The target is a YHS domain-containing protein from the Terrabacteria group.

Target sequence: MPKIPFFSKHPDTATDPVCKMDVDVSNPNGGTHEHDGETYYFCAPGCRVAFSKEPAKYLDPNFEGMHM

Starting minibinder sequence: SELKKLVNHWKKKLKEYQPDEIADKAAKILDKAAVDDGAVDKVLKAIKDLKKLGVSPAMVKKMKDNLKDFVANGKKFKPPS

Predicted complex (target, then binder):
């Protein structure tokens, strides 16, 4: 049987809970924060710090992202 | 001024979604750039510099879009509905 090459096409990504952007979990520009045993990943330090101060606000299912 | 009204709107949003330390620094940069209603290029440069302070790239993009709409609207601030 011929061998079929395997390769990963996508790095793991996570959604920044503040800005709703996808973030590369291997290199999150905004770092990480743990809340209730879950690790969250951030696009920028501002989002990480904002989340750490008010995690319930950004985890609320009714929060749909930043409105400008 | 109308451009200052737009900047004041962004300052409120910065306080809503970013930590106070970052929001305050960003507000100073934006206020300095918005010298009159014709200072669109200065404000655009200031928006791009906010990323260096740790402001979300998503928020920077939304501000750029707001500024584009401001110009398209004859340099009139239109509060979001």

All structures and outcomes here are computed predictions, with no laboratory measurement behind them.

The first variant combines Y17G and Q18S. In the starting design, the initial baseline, binder Y17 in helix 1 lies against target F63 and M66 and hydrogen-bonds to the backbone of target H67, while loop residue Q18 touches target G46. The predicted verdict is a large loss. No reliable pose emerges, plausibly because glycine gives up both the aromatic ring and its hydroxyl, although Q18S may contribute.

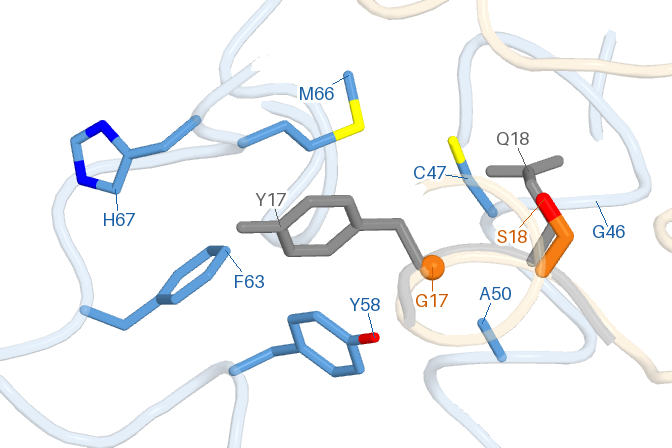
Y17G and Q18S, overlaid on the baseline pose near target G46, F63, M66 and H67, with old side chains gray, new ones orange and target residues blue. Only one of the repeated predictions is pictured each time, with dashes for its possible hydrogen bonds; only those that persist from model to model count as bonds in the text.

P19A changes a loop proline resting on target G46 and V49, and A58G changes a helix 4 alanine against target C19 and M21. On evaluation, the pair hurts predicted binding. The binder cannot be placed with confidence. Both replacements remove nonpolar surface, and glycine may also loosen the helix.

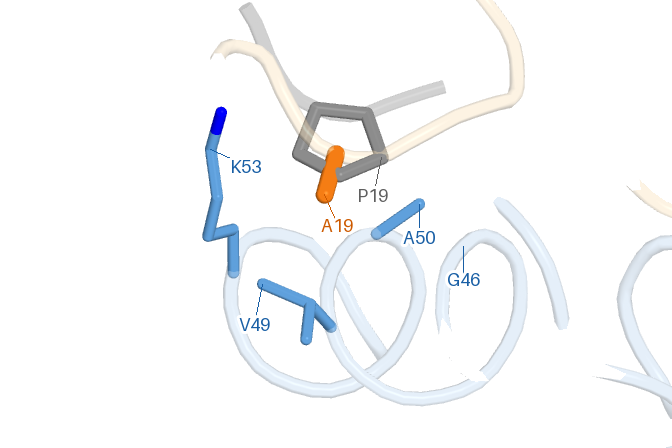
P19A beside target G46, V49, A50 and K53.

P19D alters the same proline, accompanied by N66Q in helix 4, where the asparagine only grazes target M68. With these replacements, the modelled binder appears to bind far more tightly, and it becomes the baseline. D19 keeps the contact with target V49 and forms a backbone-to-backbone hydrogen bond with target G46. Q66 lies against target M68 and bonds to its backbone, while binder I22 now meets target P45. Unlike proline, aspartate has a backbone NH to donate, and glutamine reaches farther than asparagine; either could explain the gain.

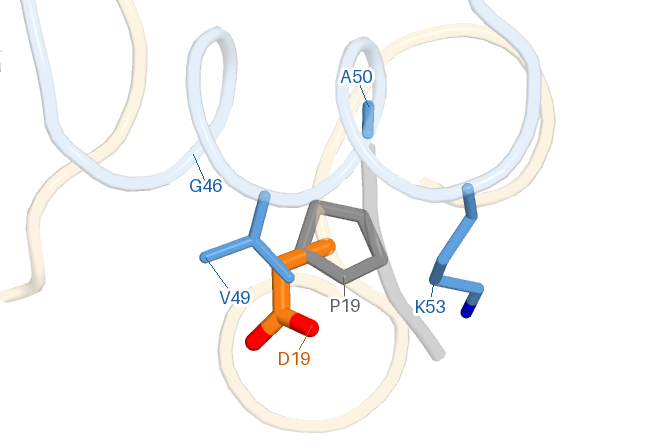
P19D beside target G46, V49, A50 and K53.

Y17I replaces the tyrosine that engages target F63, M66 and H67, and G54E replaces a loop glycine whose backbone bonds to that of target G46. The pair is predicted to make a much looser binder than the baseline. No dependable pose is found. Isoleucine probably cannot stand in for the ring and hydroxyl, and glutamate may crowd a close approach between backbones.

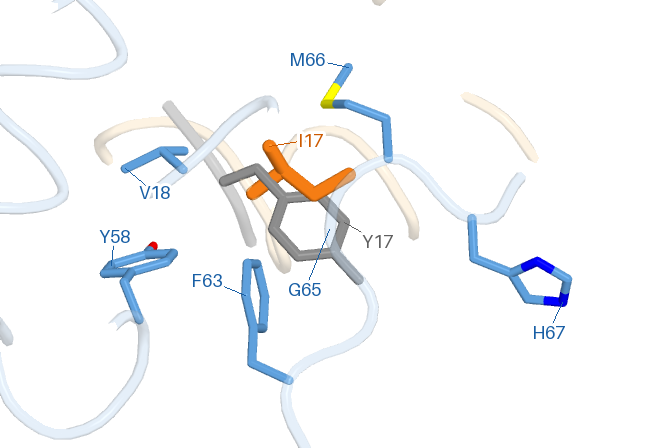
Y17I among target Y58, F63, M66 and H67.

D19L replaces the aspartate at target G46 and V49, while A58V enlarges the alanine against target C19 and M21. The computed result is a large loss. L19 still touches target V49 but loses the backbone bond. V58 adds target M66 to its contacts, yet binder I22 leaves target P45 and binder P57 leaves target M21. Added bulk at either position may shift the binder enough to outweigh the new contact.

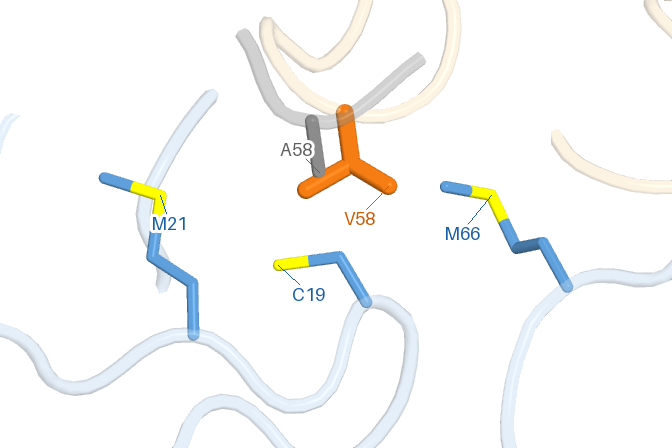
A58V beside target C19, M21 and M66.

D20M changes a helix 2 aspartate that brushes target K53, and G54A adds a methyl group to the glycine bonded to target G46. Together they render the modelled binder much less sticky toward the target. Its placement becomes uncertain. Position 54 may lack room for even a methyl, or need a backbone conformation that favors glycine, but D20M could share responsibility.

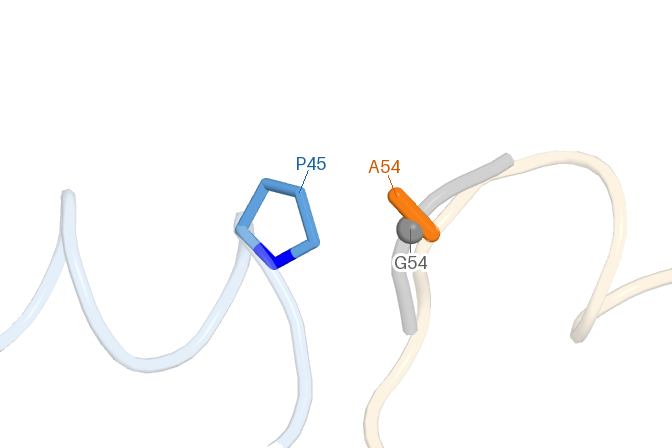
G54A near target P45.

E16H replaces a helix 1 glutamate whose backbone bonds to target K57 and Y58, and I22F replaces the helix 2 isoleucine on target P45. Evaluated together, they greatly weaken predicted binding. H16 keeps only the bond to K57, and F22 touches target G46 instead. Binder Y17 gains bonds to target Y58 and G65, but binder Q18 and D19 lose their hold on target G46, and D19 also leaves target V49. The larger ring at position 22 may displace this loop.

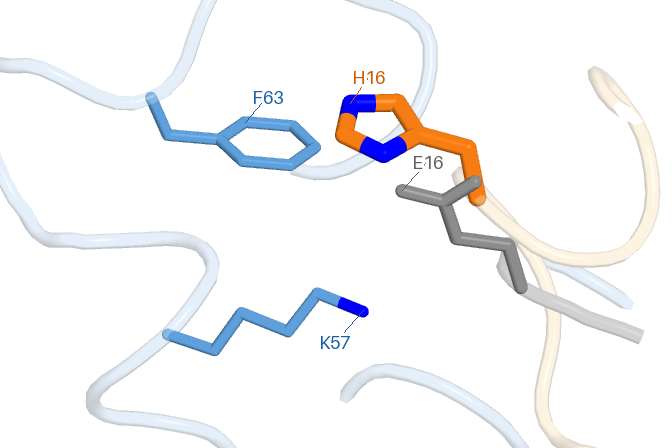
E16H near target K57 and F63.

W10Y changes a helix 1 tryptophan at the fringe of target M68, while G54Y changes the glycine bonded to target G46. With both, the binder is predicted to bind far less tightly. There is no trustworthy pose to inspect, but a bulky ring at position 54 seems a likelier cause than the change to a marginal contact.

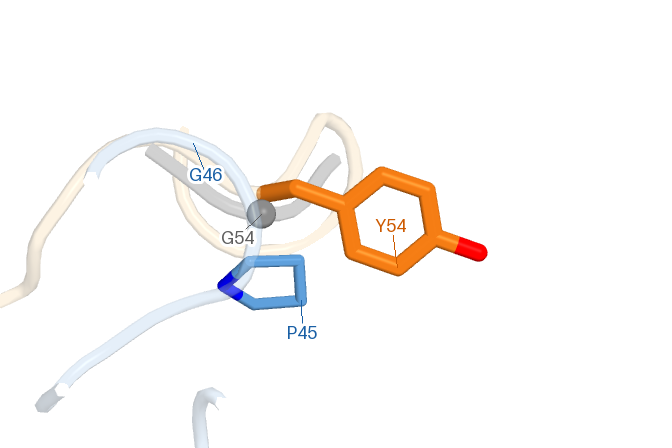
G54Y beside target P45 and G46.

D20P and K32D both fall in helix 2, where D20 skims target K53 and K32 has no lasting target contact. They are expected to make a tighter binder, and both are carried into the baseline. P20 now rests against target K53, whereas D32 still has no stable partner. Proline may steady the start of the helix while offering nonpolar surface to the lysine's carbon chain, though the charge reversal at position 32 could also matter.

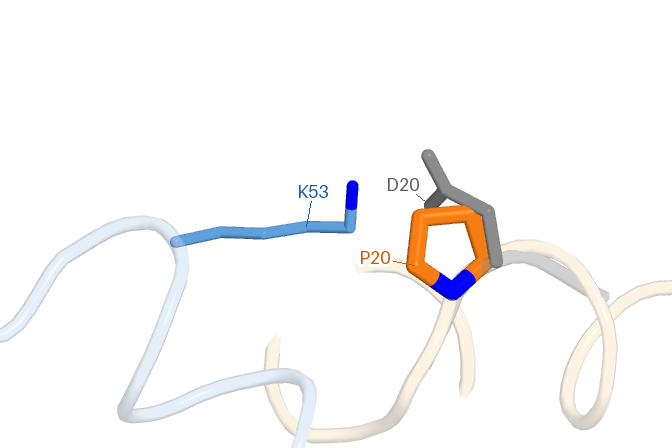
D20P beside target K53.

E16K reverses the charge of the residue bonded through its backbone to target K57 and Y58, and Y17F removes the hydroxyl from the tyrosine at target F63, M66 and H67. The predicted verdict is a loss. K16 retains both backbone bonds and F17 retains the ring contacts, but the bond to target H67 disappears. That missing bond is a plausible cause, as is a positive charge placed near target K57.

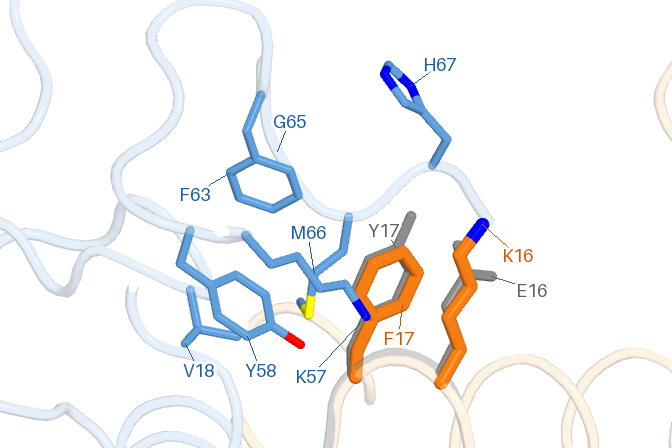
Y17F and E16K among target K57, Y58, F63, M66 and H67.

D19S shortens the loop residue at target G46 and V49, and M59F replaces a helix 4 methionine lying against target M66 and M68. The combination hurts computed binding severely. S19 keeps the backbone bond and the V49 contact but fits less closely against G46. F59 keeps both partners, while binder M63 loses target M68 and binder P80 gains it. A rigid ring may disturb the packing among flexible methionines, and the aspartate may supply more than a backbone bond.

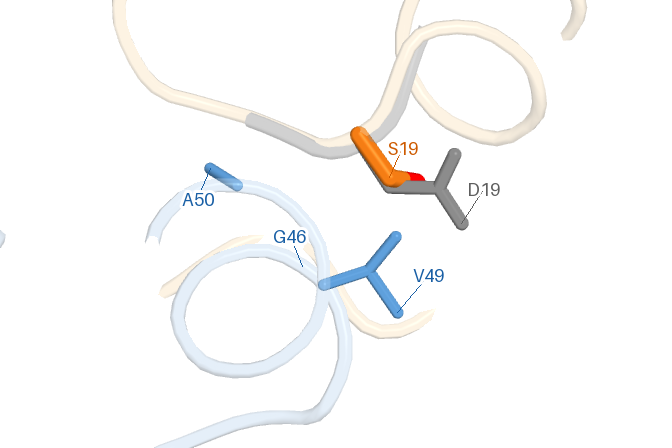
D19S beside target G46, V49 and A50.

D41E in helix 3 and V71I in helix 4 each add a carbon to a residue with no persistent target contact. With them, the modelled binder appears to bind less tightly. Neither new residue engages the target, and binder P80 gains a contact with target M68, so the contacts do not explain the decline.

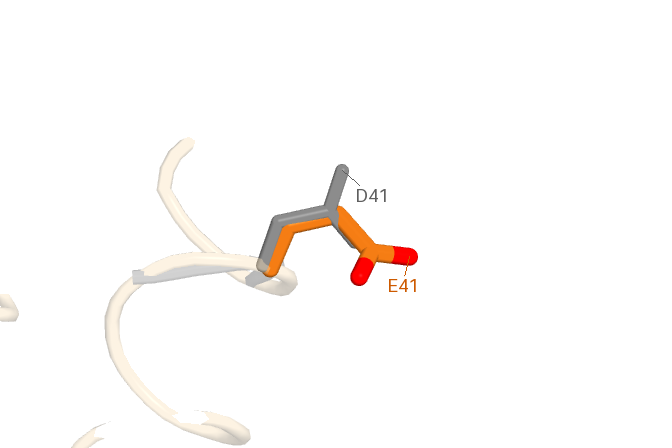
D41E, with no target residue close enough to be drawn.

P20D restores aspartate where proline meets target K53, and M59F again replaces the methionine on target M66 and M68. The pair renders the binder less sticky in the prediction. D20 scarcely reaches K53, and although F59 keeps its partners, binder M63 again loses target M68. That recurrence suggests that phenylalanine displaces its neighbor, though its cost cannot be separated from that of removing the proline.

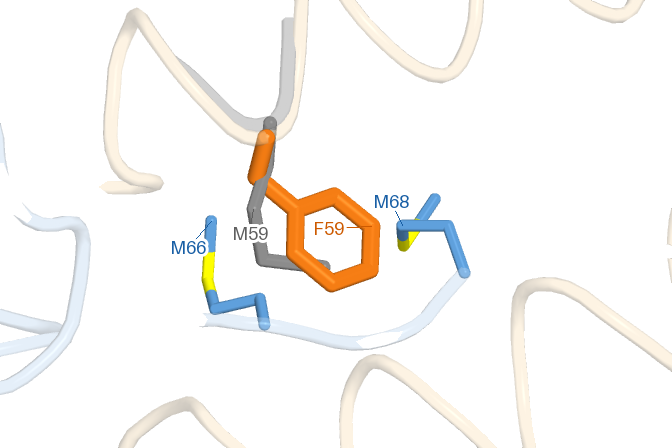
M59F beside target M66 and M68.

K13N replaces a helix 1 lysine that lies along target H67 and M68 and bonds to the H67 backbone, while K62Q replaces a helix 4 lysine on target M68. Relative to the baseline, a looser binder is predicted. Both new residues touch M68, but N13 loses H67 entirely, probably because it is too short. Binder A58 also leaves target C19, and a new salt bridge between binder E16 and target K57 apparently does not compensate.

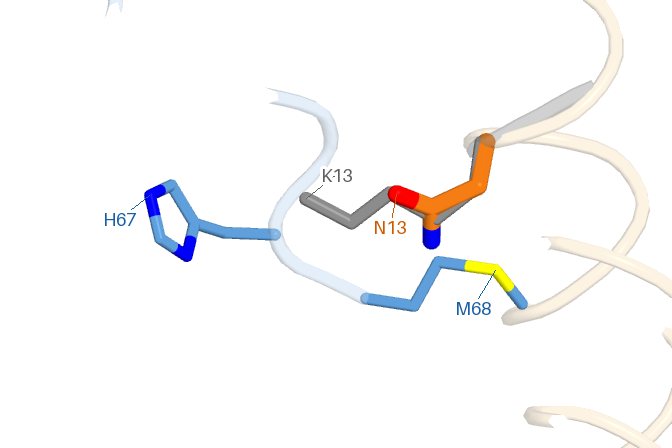
K13N beside target H67 and M68.

D19M changes the aspartate at target G46 and V49, and Q66W changes the glutamine bonded to the backbone of target M68. The computed verdict is a large loss. No convincing pose remains. Larger hydrophobic side chains may fit poorly at these sites, where the binder comes close to the target's backbone.

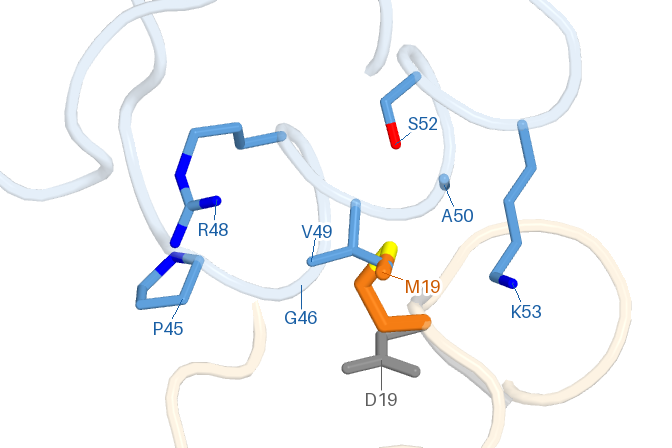
D19M, overlaid on the baseline pose near target P45, G46, V49 and K53.

Q18I and G54V put branched side chains at two loop positions that meet target G46, the former by packing and the latter by a backbone bond. On evaluation, they sharply reduce predicted binding. The binding arrangement is unresolved. Every replacement of G54 has accompanied such a result, which suggests a need for glycine, although none was made alone.

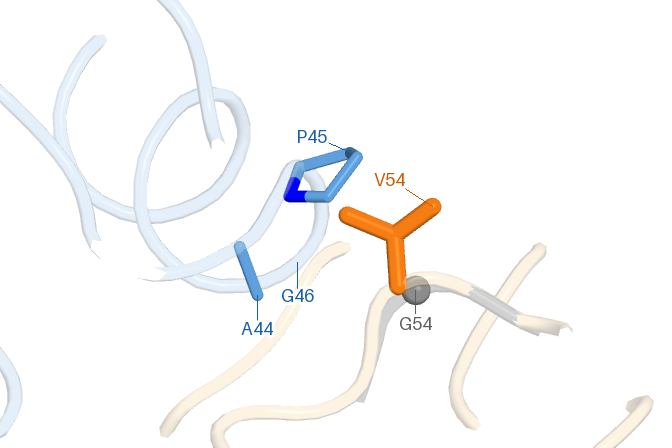
G54V, overlaid on the baseline pose near target A44, P45 and G46.

Y17F, at the tyrosine bonded to target H67, is now paired with S56A, at a loop serine in glancing contact with target C19, C43, A44, C47 and M66. With this pair, the binder is expected to bind much less tightly. F17 stays on target F63 and M66 without the H67 bond, and A56 keeps the same faint contacts. Binder P20 loses target K53, and binder A58 loses target C19. Both Y17F variants fare worse, suggesting that the tyrosine hydroxyl matters; the steeper fall here may reflect a role for serine in shaping its loop.

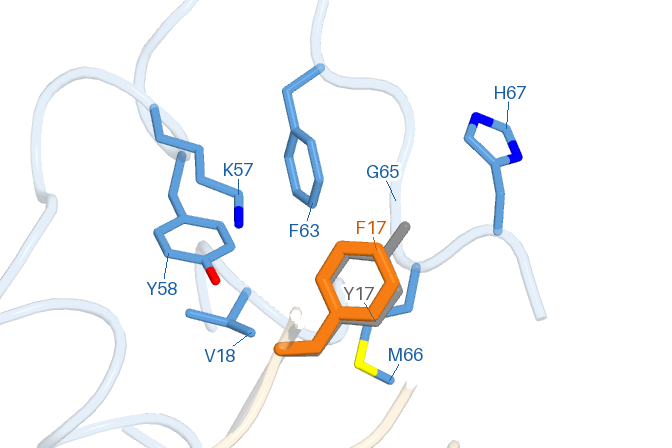
Y17F among target Y58, F63, M66 and H67.

The best design carries P19D, D20P, K32D and N66Q. It is predicted to bind far better than the starting design, with a confidently modelled interface.

Final sequence: SELKKLVNHWKKKLKEYQDPEIADKAAKILDDAAVDDGAVDKVLKAIKDLKKLGVSPAMVKKMKDQLKDFVANGKKFKPPS

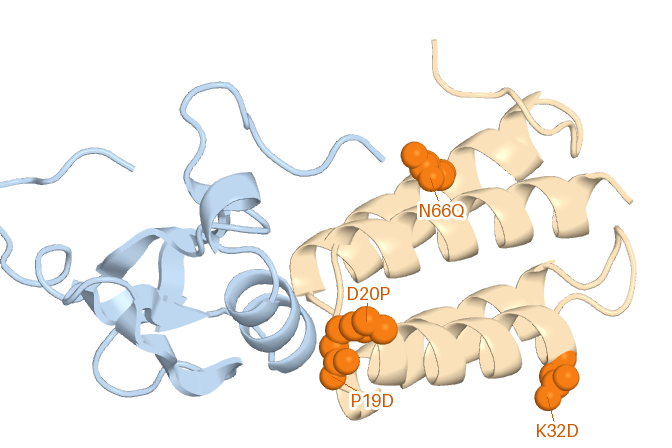
The whole final complex, with the target pale blue, the binder pale orange and side chains that differ from the start as orange spheres.

The predictions favor a binder that combines hydrogen bonds to the target's backbone with closely fitted nonpolar contacts. Around target P45, G46, V49 and K53, they favor glycine at binder position 54 and aspartate at 19, both bonded through their backbones to G46, with proline at 20, isoleucine at 22 and glutamine retained at 18. Along target F63 to M68, they favor tyrosine at binder position 17 for its ring and hydroxyl, long hydrogen-bond donors in K13 and Q66, and flexible methionines at 59 and 63. Compact binder residues P57 and A58 cover the patch formed by target C19, M21 and C43.

The predictions disfavor any side chain at binder position 54, removal of the Y17 hydroxyl, shortening of K13, and larger hydrophobic residues at 19, 22, 58, 59 or 66. Because every variant contains two replacements, these preferences remain inferences, best supported where a pattern recurs with different partners, as at G54 and Y17.